The starting design was an antibody Fv modelled against the CipC protein from Dikarya. It sat over the end of a target helix and the loop that follows, with CDR-H3 reaching toward a further helical stretch.

Target sequence: MGFFENFSSHAEAHEEVMNAPHKASLSHELIAGAAAYEAAKAYEDHVQRNGKPESHAKAKEILAGFAGAFTDRIIETKGLDFIDREKVKRQAHEHAEDALGREY

Starting design: VH: QVQLVQSGAEVKKPGASVKVSCKASGYNFTNSNINWVRQATGQGLEWMGWINGYSGGTGYAQKFQGRVTMTRNTSISTAYMELSSLRSEDTAVYYCARPNPDVLSDSFAYWGQGTTVTVSS VL: QSVLTQPPSVSAAPGQKVTISCSGSSSNIERSRVSWYQQLPGTAPKLLIYDNNKRPSGIPDRFSGSKSGTSATLGITGLQTGDEADYYCGTRDYSLGDAFVFGGGTKLTVL

In silico complex, binder last:
Amino acid sequence: MGFFENFSSHAEAHEEVMNAPHKASLSHELIAGAAAYEAAKAYEDHVQRNGKPESHAKAKEILAGFAGAFTDRIIETKGLDFIDREKVKRQAHEHAEDALGREY
Amino acid sequence: QVQLVQSGAEVKKPGASVKVSCKASGYNFTNSNINWVRQATGQGLEWMGWINGYSGGTGYAQKFQGRVTMTRNTSISTAYMELSSLRSEDTAVYYCARPNPDVLSDSFAYWGQGTTVTVSS
Amino acid sequence: QSVLTQPPSVSAAPGQKVTISCSGSSSNIERSRVSWYQQLPGTAPKLLIYDNNKRPSGIPDRFSGSKSGTSATLGITGLQTGDEADYYCGTRDYSLGDAFVFGGGTKLTVL
């Protein structure tokens, strides 16, 4: 089972969030799942284009950076200024890291 | 220390092909990619594509699709860029460059010294 | 012509400061991180800034980077004659099949 396939429930979250209208009522968990999905995709693309980070710790840093960036993008594009960004970023990072730990 | 050392200058006629090599040292070649960037005299930098050191997979800029082939030999840590059907506008300095996979951006932390390819009749 | 637009040239006196702009779009700078490169005459490019605003080891802090929306900026303070070079921004562009792109370059002259 590949790294990306571990995120099947997050793929559904991602689709729901991307299709949501501006200012939609979106839970922290739904946003975190969507951001984790995007981060996992971005991480795989990063490895394909740039190579594998030299350590598990560096891979986690890269993945956290993507998860944070996608959380911010979702919040900003959907007008969700009332969302606790830090909480969502932590949740998104945890979802993505769980799959990464099994790959190293 | 990461080092990228390229093959020497080439002079070619239109219609020929050129193959430039880039030998890497100071890191595990299979854990990273090699990118190719060219620069015609007095012009800017032009990205050509990448080759993955482990898989041998490639991604080419659309402008070079059909004319460029990137390969590698992992046993000697060397990447190659071959450009076919050369024209005078292919006269340029060709660089190999290595991204840093430990950072978020696609950025080129290490560069070869450049290989001048001159295409003249 | 590049999808990343830089001024063709900028100039300033030694000790002064200068900024170099890089204008892109929602398909590149807005979505991707920006890097900056210095190319001294007759040499290979050298990475100055990565991840929008981070310096590699050995790059002095008088070089800085920033990004806002679809634009990025390289700042250079305390200009030295050795800073006279061509400067390029670079980023990924998702509308070009996820290709990397460089700006057209900016020639810095230190007067």
């Amino acid at each position: 089972m590949g790294f990306f396939e571990n995120f099947s429930s997050h793929a559904e979250a991602h689709e729901e969030v991307m299709n949501a209208p501006h200012k939609a009522s979106l839970s922290h968990e739904l946003i975190a799942g969507a951001a984790a999905y995007e981060a996992a995709k971005a991480y795989e693309d990063h490895v394909q284009r740039n190579g594998k980070p030299e350590s598990h710790a560096k891979a986690k840093e890269i993945l956290a950076g993507f998860a944070g960036a996608f959380t911010d993008r979702i919040i900003e594009t959907k007008g969700l200024d009332f969302i606790d960004r830090e909480k969502v970023k932590r949740q998104a990072h945890e979802h993505a890291e769980d799959a990464l730990g099994r790959e190293y | 220390q990461v080092q990228l050392v390229q093959s020497g200058a080439e002079v070619k006629k239109p219609g020929a092909s050129v193959k430039v090599s880039c030998k890497a040292s100071g890191y595990n070649f299979t854990n990273s990619n090699i990118n190719w960037v060219r620069q015609a005299t007095g012009q800017g930098l032009e990205w050509m594509g990448w080759i993955n050191g482990y898989s041998g997979g490639t991604g080419y800029a659309q402008k070079f699709q059909g004319r460029v082939t990137m390969t590698r030999n992992t046993s000697i840590s060397t990447a190659y860029m071959e450009l076919s059907s050369l024209r005078s506008e292919d006269t340029a300095v060709y660089y190999c460059a290595r991204p840093n996979p430990d950072v978020l951006s696609d950025s080129f932390a290490y560069w070869g010294q450049g290989t001048t390819v001159t295409v003249s009749s | 012509q590049s999808v990343l637009t830089q001024p063709p040239s900028v100039s300033a006196a030694p000790g002064q400061k200068v900024t170099i702009s890089c204008s892109g779009s929602s398909s590149n700078i807005e979505r991707s991180r920006v890097s900056w490169y210095q190319q001294l005459p007759g040499t290979a490019p050298k990475l100055l800034i990565y991840d929008n605003n981070k310096r590699p080891s050995g790059i002095p802090d008088r070089f800085s980077g920033s990004k806002s929306g679809t634009s990025a900026t390289l700042g250079i303070t305390g200009l030295q004659t050795g800073d006279e070079a061509d400067y390029y921004c670079g980023t990924r562009d998702y509308s070009l099949g996820d290709a990397f792109v460089f700006g057209g370059g900016t020639k810095l002259t230190v007067l």

All structures and outcomes described here were computed, and none was confirmed by experiment. Residues are numbered sequentially along each chain, not by an antibody scheme.

Heavy-chain Asn31, Ser32, Asn33 and Asn52 hydrogen-bonded to the target backbone between Gln48 and Lys52, and heavy-chain Trp50 lay against target Gln48 and Arg49. In CDR-H3, Pro99, Pro101, Asp102, Leu104 and Asp106 covered a surface running from target His46 to Phe66. Light-chain Arg31 and Arg92 each lay beside a like charge, target Arg73 and Arg49 respectively. This was the initial working design.

The first mutant combined heavy-chain N33S and D102G. Asn33 had hydrogen-bonded to the backbone of target Gln48 and Arg49, while Asp102 had bonded to the backbone of target Glu54 and rested against Lys58. The mutant ranked lower than the working design. It could not be placed reliably on the target, so its contacts offered no explanation.

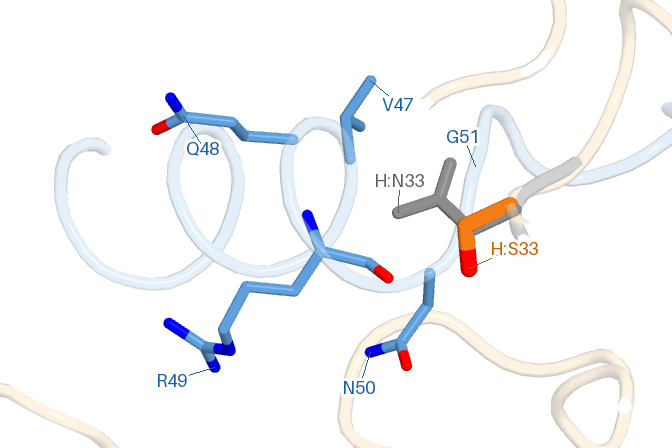
Heavy-chain N33S is laid onto the earlier pose beside target Gln48, Arg49 and Asn50, with the old side chain gray, the new one orange and target residues blue. These views use one predicted model apiece and draw its polar contacts as dashes; the text goes by what most predictions agree on, which may be fewer bonds.

Heavy-chain P99T and D102W replaced the proline lying against target Asn50 and the aspartate beside target Glu54 and Lys58. The pair was predicted to be deleterious, and its pose was uncertain. A looser CDR-H3 or a poorly accommodated indole could have been responsible.

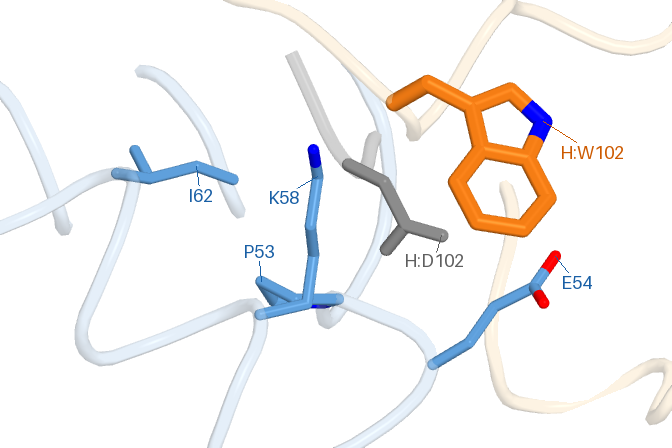
Heavy-chain D102W is shown with target Pro53, Glu54, Lys58 and Ile62.

Heavy-chain D102G was then made alone, removing a side chain that bonded to the backbone of target Glu54 but also sat near its negative charge. This mutant scored below the working design. No dependable pose emerged, but the result suggested that the aspartate's contacts outweighed any repulsion, or that glycine left the loop too flexible. This edit might also have accounted for the first mutant's result.

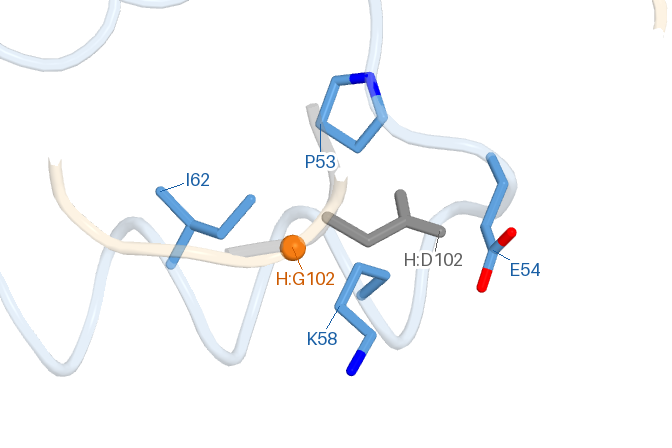
Heavy-chain D102G is shown near target Glu54 and Lys58.

Heavy-chain V103A and D106H came next. Val103 had only grazed target His46 and Ile62, whereas Asp106 had formed a salt bridge with target Arg49 and a hydrogen bond to Asn50. The mutant ranked lower, with its placement unresolved. Loss of the charge pair was the likelier cause, although the edits were not separated.

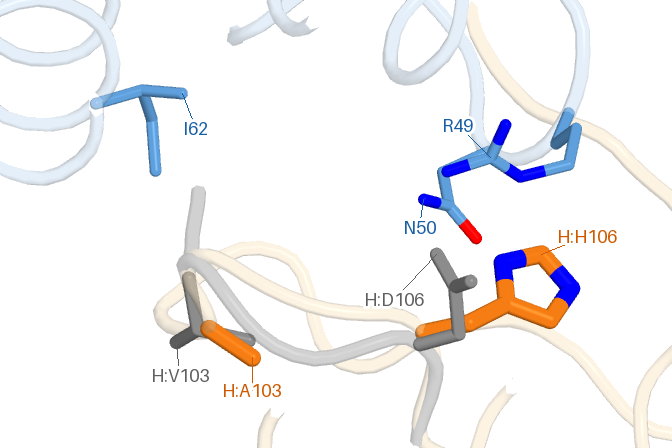
Heavy-chain D106H and V103A are laid onto the earlier pose beside target Arg49, Asn50 and Ile62.

Heavy-chain N33W and L104Q altered the asparagine bonded to the backbone of target Gln48 and Arg49 and the leucine nestled against target Ile62, Gly65 and Phe66. Together they were predicted to be deleterious. The binding mode was unclear; tryptophan may have crowded the helix end, and glutamine may have been too polar for the hydrophobic patch.

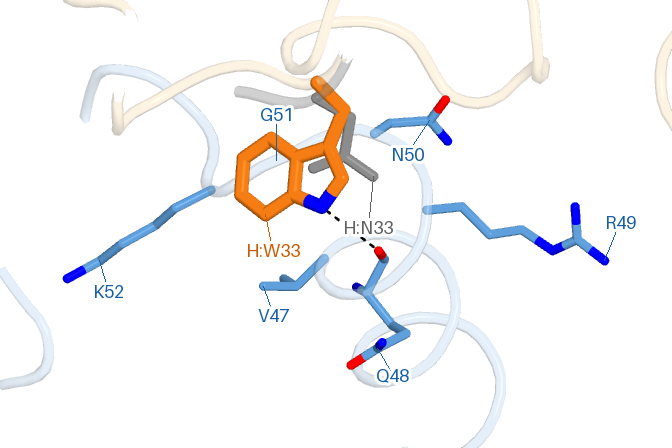
Heavy-chain N33W is shown against target Val47 through Lys52.

Light-chain R92E reversed the charge of a CDR-L3 arginine that lay against target Arg49. The mutant scored below the working design and yielded no trustworthy pose. Simple electrostatics would have favored glutamate, so the starting contacts did not explain the result.

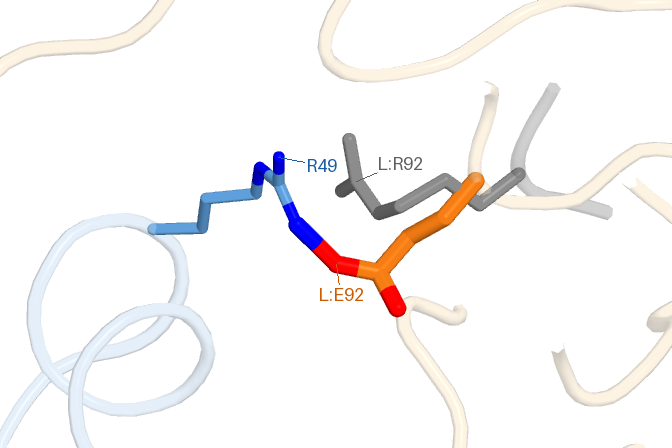
Light-chain R92E is shown with target Arg49.

Light-chain E30G and F100N changed residues in CDR-L1 and CDR-L3 that had no consistent contact with the target. This mutant ranked higher and became the working design. Gly30 still made no steady contact, but Asn100 hydrogen-bonded to target Arg49, and light-chain Arg92 gained a salt bridge with target Asp45. A polar partner for Arg49 plausibly helped, though an effect of the glycine on loop shape could not be excluded.

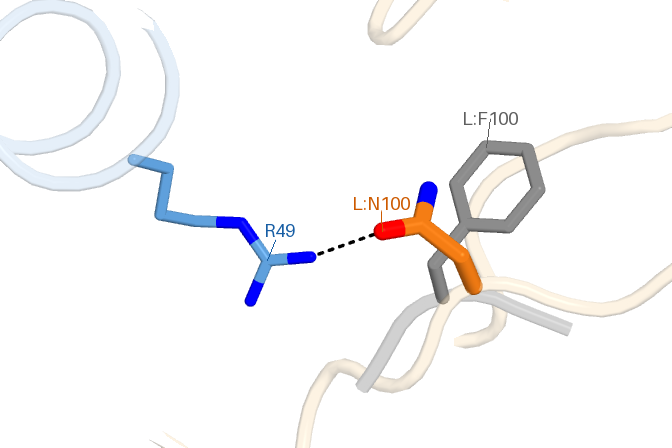
Light-chain F100N is shown with target Arg49.

Heavy-chain D102G and L104N together removed the aspartate bonded to the target Glu54 backbone and the leucine covering target Ile62, Gly65 and Phe66. The mutant scored far below the new working design. Its pose could not be established, but CDR-H3 had probably lost a polar anchor and a hydrophobic one at once.

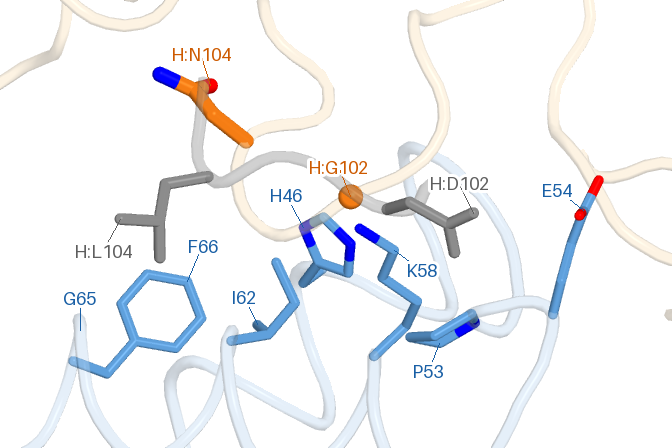
Heavy-chain D102G and L104N are laid onto the earlier pose near target Glu54, Lys58, Ile62, Gly65 and Phe66.

Heavy-chain N33S was next paired with heavy-chain S55N. Asn33 had bonded to the backbone of target Gln48 and Arg49, while Ser55, in CDR-H2, had made no lasting contact. The mutant ranked far higher, and both edits were carried forward. Ser33 kept a hydrogen bond to the target Arg49 backbone and added a backbone-to-backbone bond with Asn50. Asn55 bonded to target Gln48, and heavy-chain Pro101 settled against target Asn50. The smaller serine may have let the helix end approach more closely, although neither edit was tested alone. Its earlier showing alongside D102G had therefore been a poor guide to its behavior here.

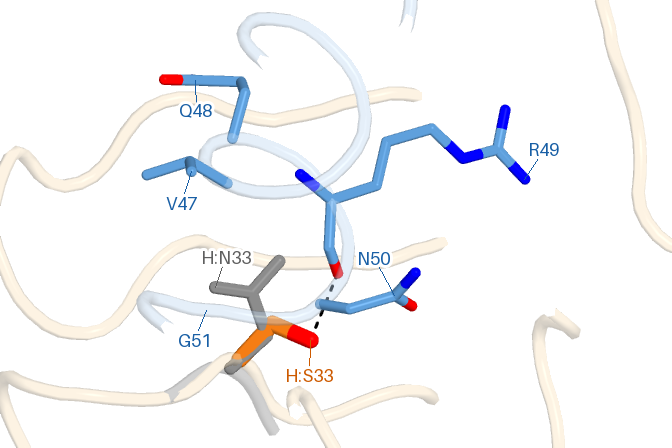
Heavy-chain N33S is shown against target Val47 through Gly51.

Heavy-chain S33G and light-chain N100F removed the serine bonded to the backbone of target Arg49 and Asn50 and the asparagine bonded to Arg49. The combination was predicted to be deleterious. Gly33 only brushed the target, and Phe100 made no stable contact. The salt bridge from light-chain Arg92 to target Asp45 disappeared, as did a bond from the light-chain Asp98 backbone to target Arg49. That bridge had now come and gone with Asn100, suggesting that the asparagine helped organize CDR-L3, though both comparisons included a second edit.

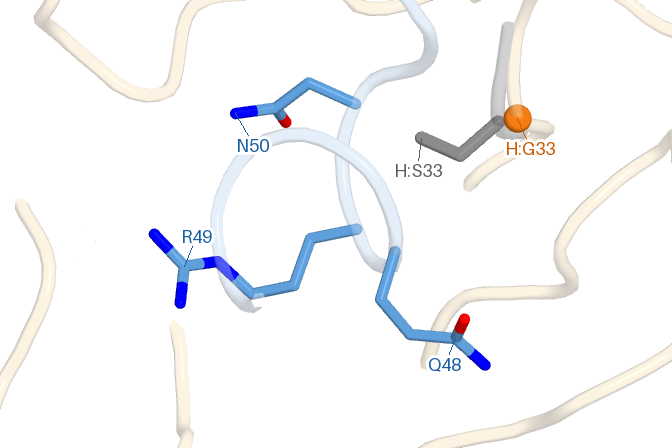
Heavy-chain S33G is shown with target Gln48, Arg49 and Asn50.

Light-chain R33F replaced a CDR-L1 arginine that had scarcely reached target Gly65. The edit was predicted to be beneficial and joined the working design. Phe33 lay against target Phe66 and Ala69, probably extending the hydrophobic contact begun by heavy-chain Leu104. The gain came even though light-chain Asp98 now sat near the like charge of target Asp45.

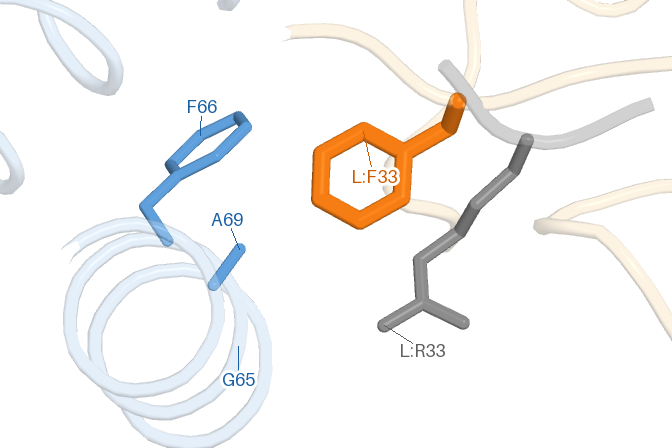
Light-chain R33F is shown with target Gly65, Phe66 and Ala69.

Heavy-chain D102G and D106L removed both CDR-H3 carboxylates, one bonded to the target Glu54 backbone and the other to target Arg49 and Asn50. The mutant ranked far lower. Gly102 made only glancing contact with target Lys58 and Ile62. Leu106 still touched Arg49 and Asn50 but without polar bonds, and light-chain Asn100 lost its bond to Arg49. Filling the space was apparently no substitute for satisfying these polar groups.

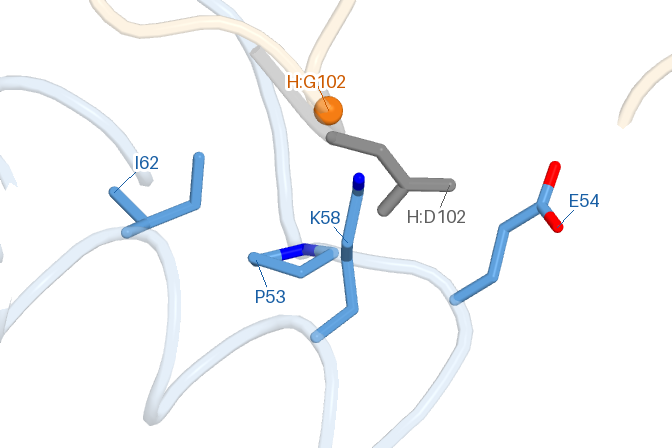
Heavy-chain D102G is shown with target Pro53, Glu54, Lys58 and Ile62.

Heavy-chain W50Q and D102M exchanged the aromatic ring against target Gln48 and Arg49 and the aspartate at the target Glu54 backbone. The result scored far below the working design. Gln50 retained contact only with Arg49, and Met102 lay along target Pro53, Glu54 and Lys58 without the hydrogen bond. Heavy-chain Pro101 lost contact with target Asn50, and light-chain Asn100 no longer bonded to Arg49. Either edit could have loosened the fit around the helix end.

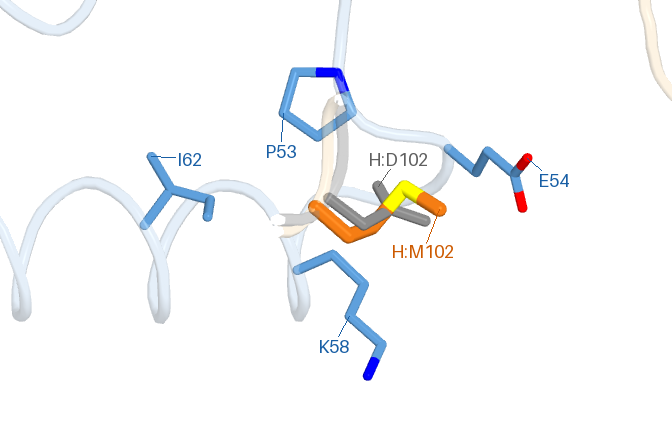
Heavy-chain D102M is shown beside target Pro53, Glu54 and Lys58.

Heavy-chain N35D placed a negative charge at a CDR-H1 position with no regular target contact. The edit was predicted to be neutral and was not retained. Asp35 only skimmed target Arg49, presumably too marginally to form a useful charge pair.

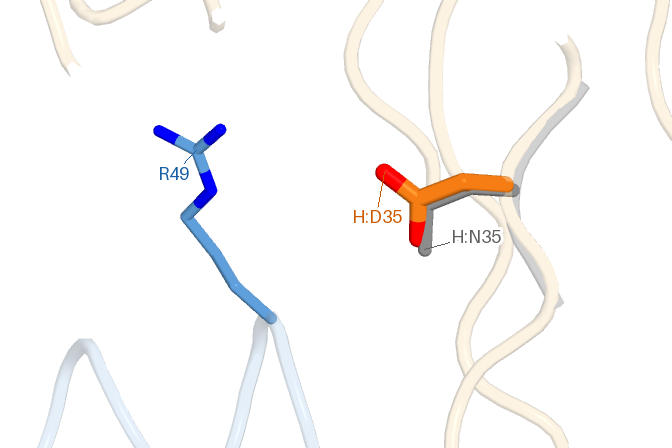
Heavy-chain N35D is shown with target Arg49.

Heavy-chain N52P and D106Q replaced the asparagine bonded to the target Gln48 backbone and the aspartate that held target Arg49 and Asn50. This mutant ranked far lower. Pro52 hardly met Gln48, and Gln106 touched Asn50 without either former bond. Heavy-chain Pro101 and light-chain Arg31 and Asn100 lost their respective contacts with target Asn50, Arg73 and Arg49. The heavy-chain Ser105 backbone gained a bond to Asn50, and light-chain Asp98 a salt bridge with Arg49, but these substitutes seemingly could not make up for the original network.

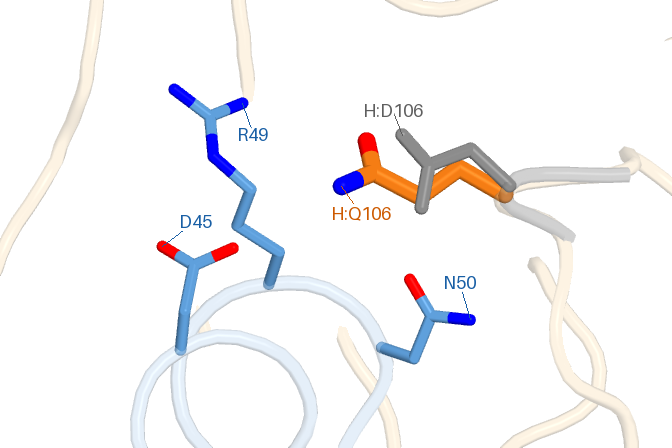
Heavy-chain D106Q is shown with target Asp45, Arg49 and Asn50.

The best design overall carried heavy-chain N33S and S55N with light-chain E30G, R33F and F100N. It ranked far higher than the start, and its interface was predicted with confidence.

Final design: VH: QVQLVQSGAEVKKPGASVKVSCKASGYNFTNSSINWVRQATGQGLEWMGWINGYNGGTGYAQKFQGRVTMTRNTSISTAYMELSSLRSEDTAVYYCARPNPDVLSDSFAYWGQGTTVTVSS VL: QSVLTQPPSVSAAPGQKVTISCSGSSSNIGRSFVSWYQQLPGTAPKLLIYDNNKRPSGIPDRFSGSKSGTSATLGITGLQTGDEADYYCGTRDYSLGDANVFGGGTKLTVL

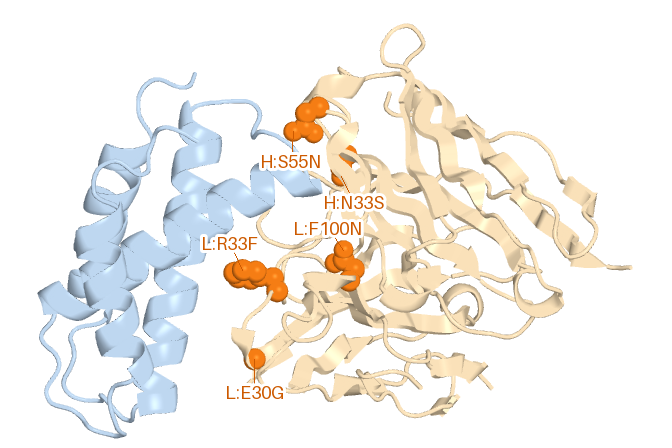
The final complex is shown with the target pale blue, the binder pale orange and the side chains that differ from the start as orange spheres.

The predictions favored a binder that enclosed the helix end at target Gln48, Arg49 and Asn50. This meant a carboxylate at heavy-chain 106, a large aromatic at heavy-chain 50, and compact hydrogen-bonding side chains at heavy-chain 33 and 52 and light-chain 100, with heavy-chain Pro99 and Pro101 against Asn50. These preferences were inferred from paired edits. The role of heavy-chain Asn55 was less certain, because its bond to Gln48 was not among the final contacts.

Single edits supported aspartate over glycine at heavy-chain 102, by the target Glu54 backbone, and arginine over glutamate at light-chain 92, which eventually paired with target Asp45. They also supported phenylalanine at light-chain 33, which joined heavy-chain Leu104 on the hydrophobic surface around target Phe66. The predictions disfavored mutants that gave up either CDR-H3 aspartate, made heavy-chain 104 polar, or put tryptophan or glycine at heavy-chain 33. A nearby like charge was not, by itself, a good reason to replace a residue.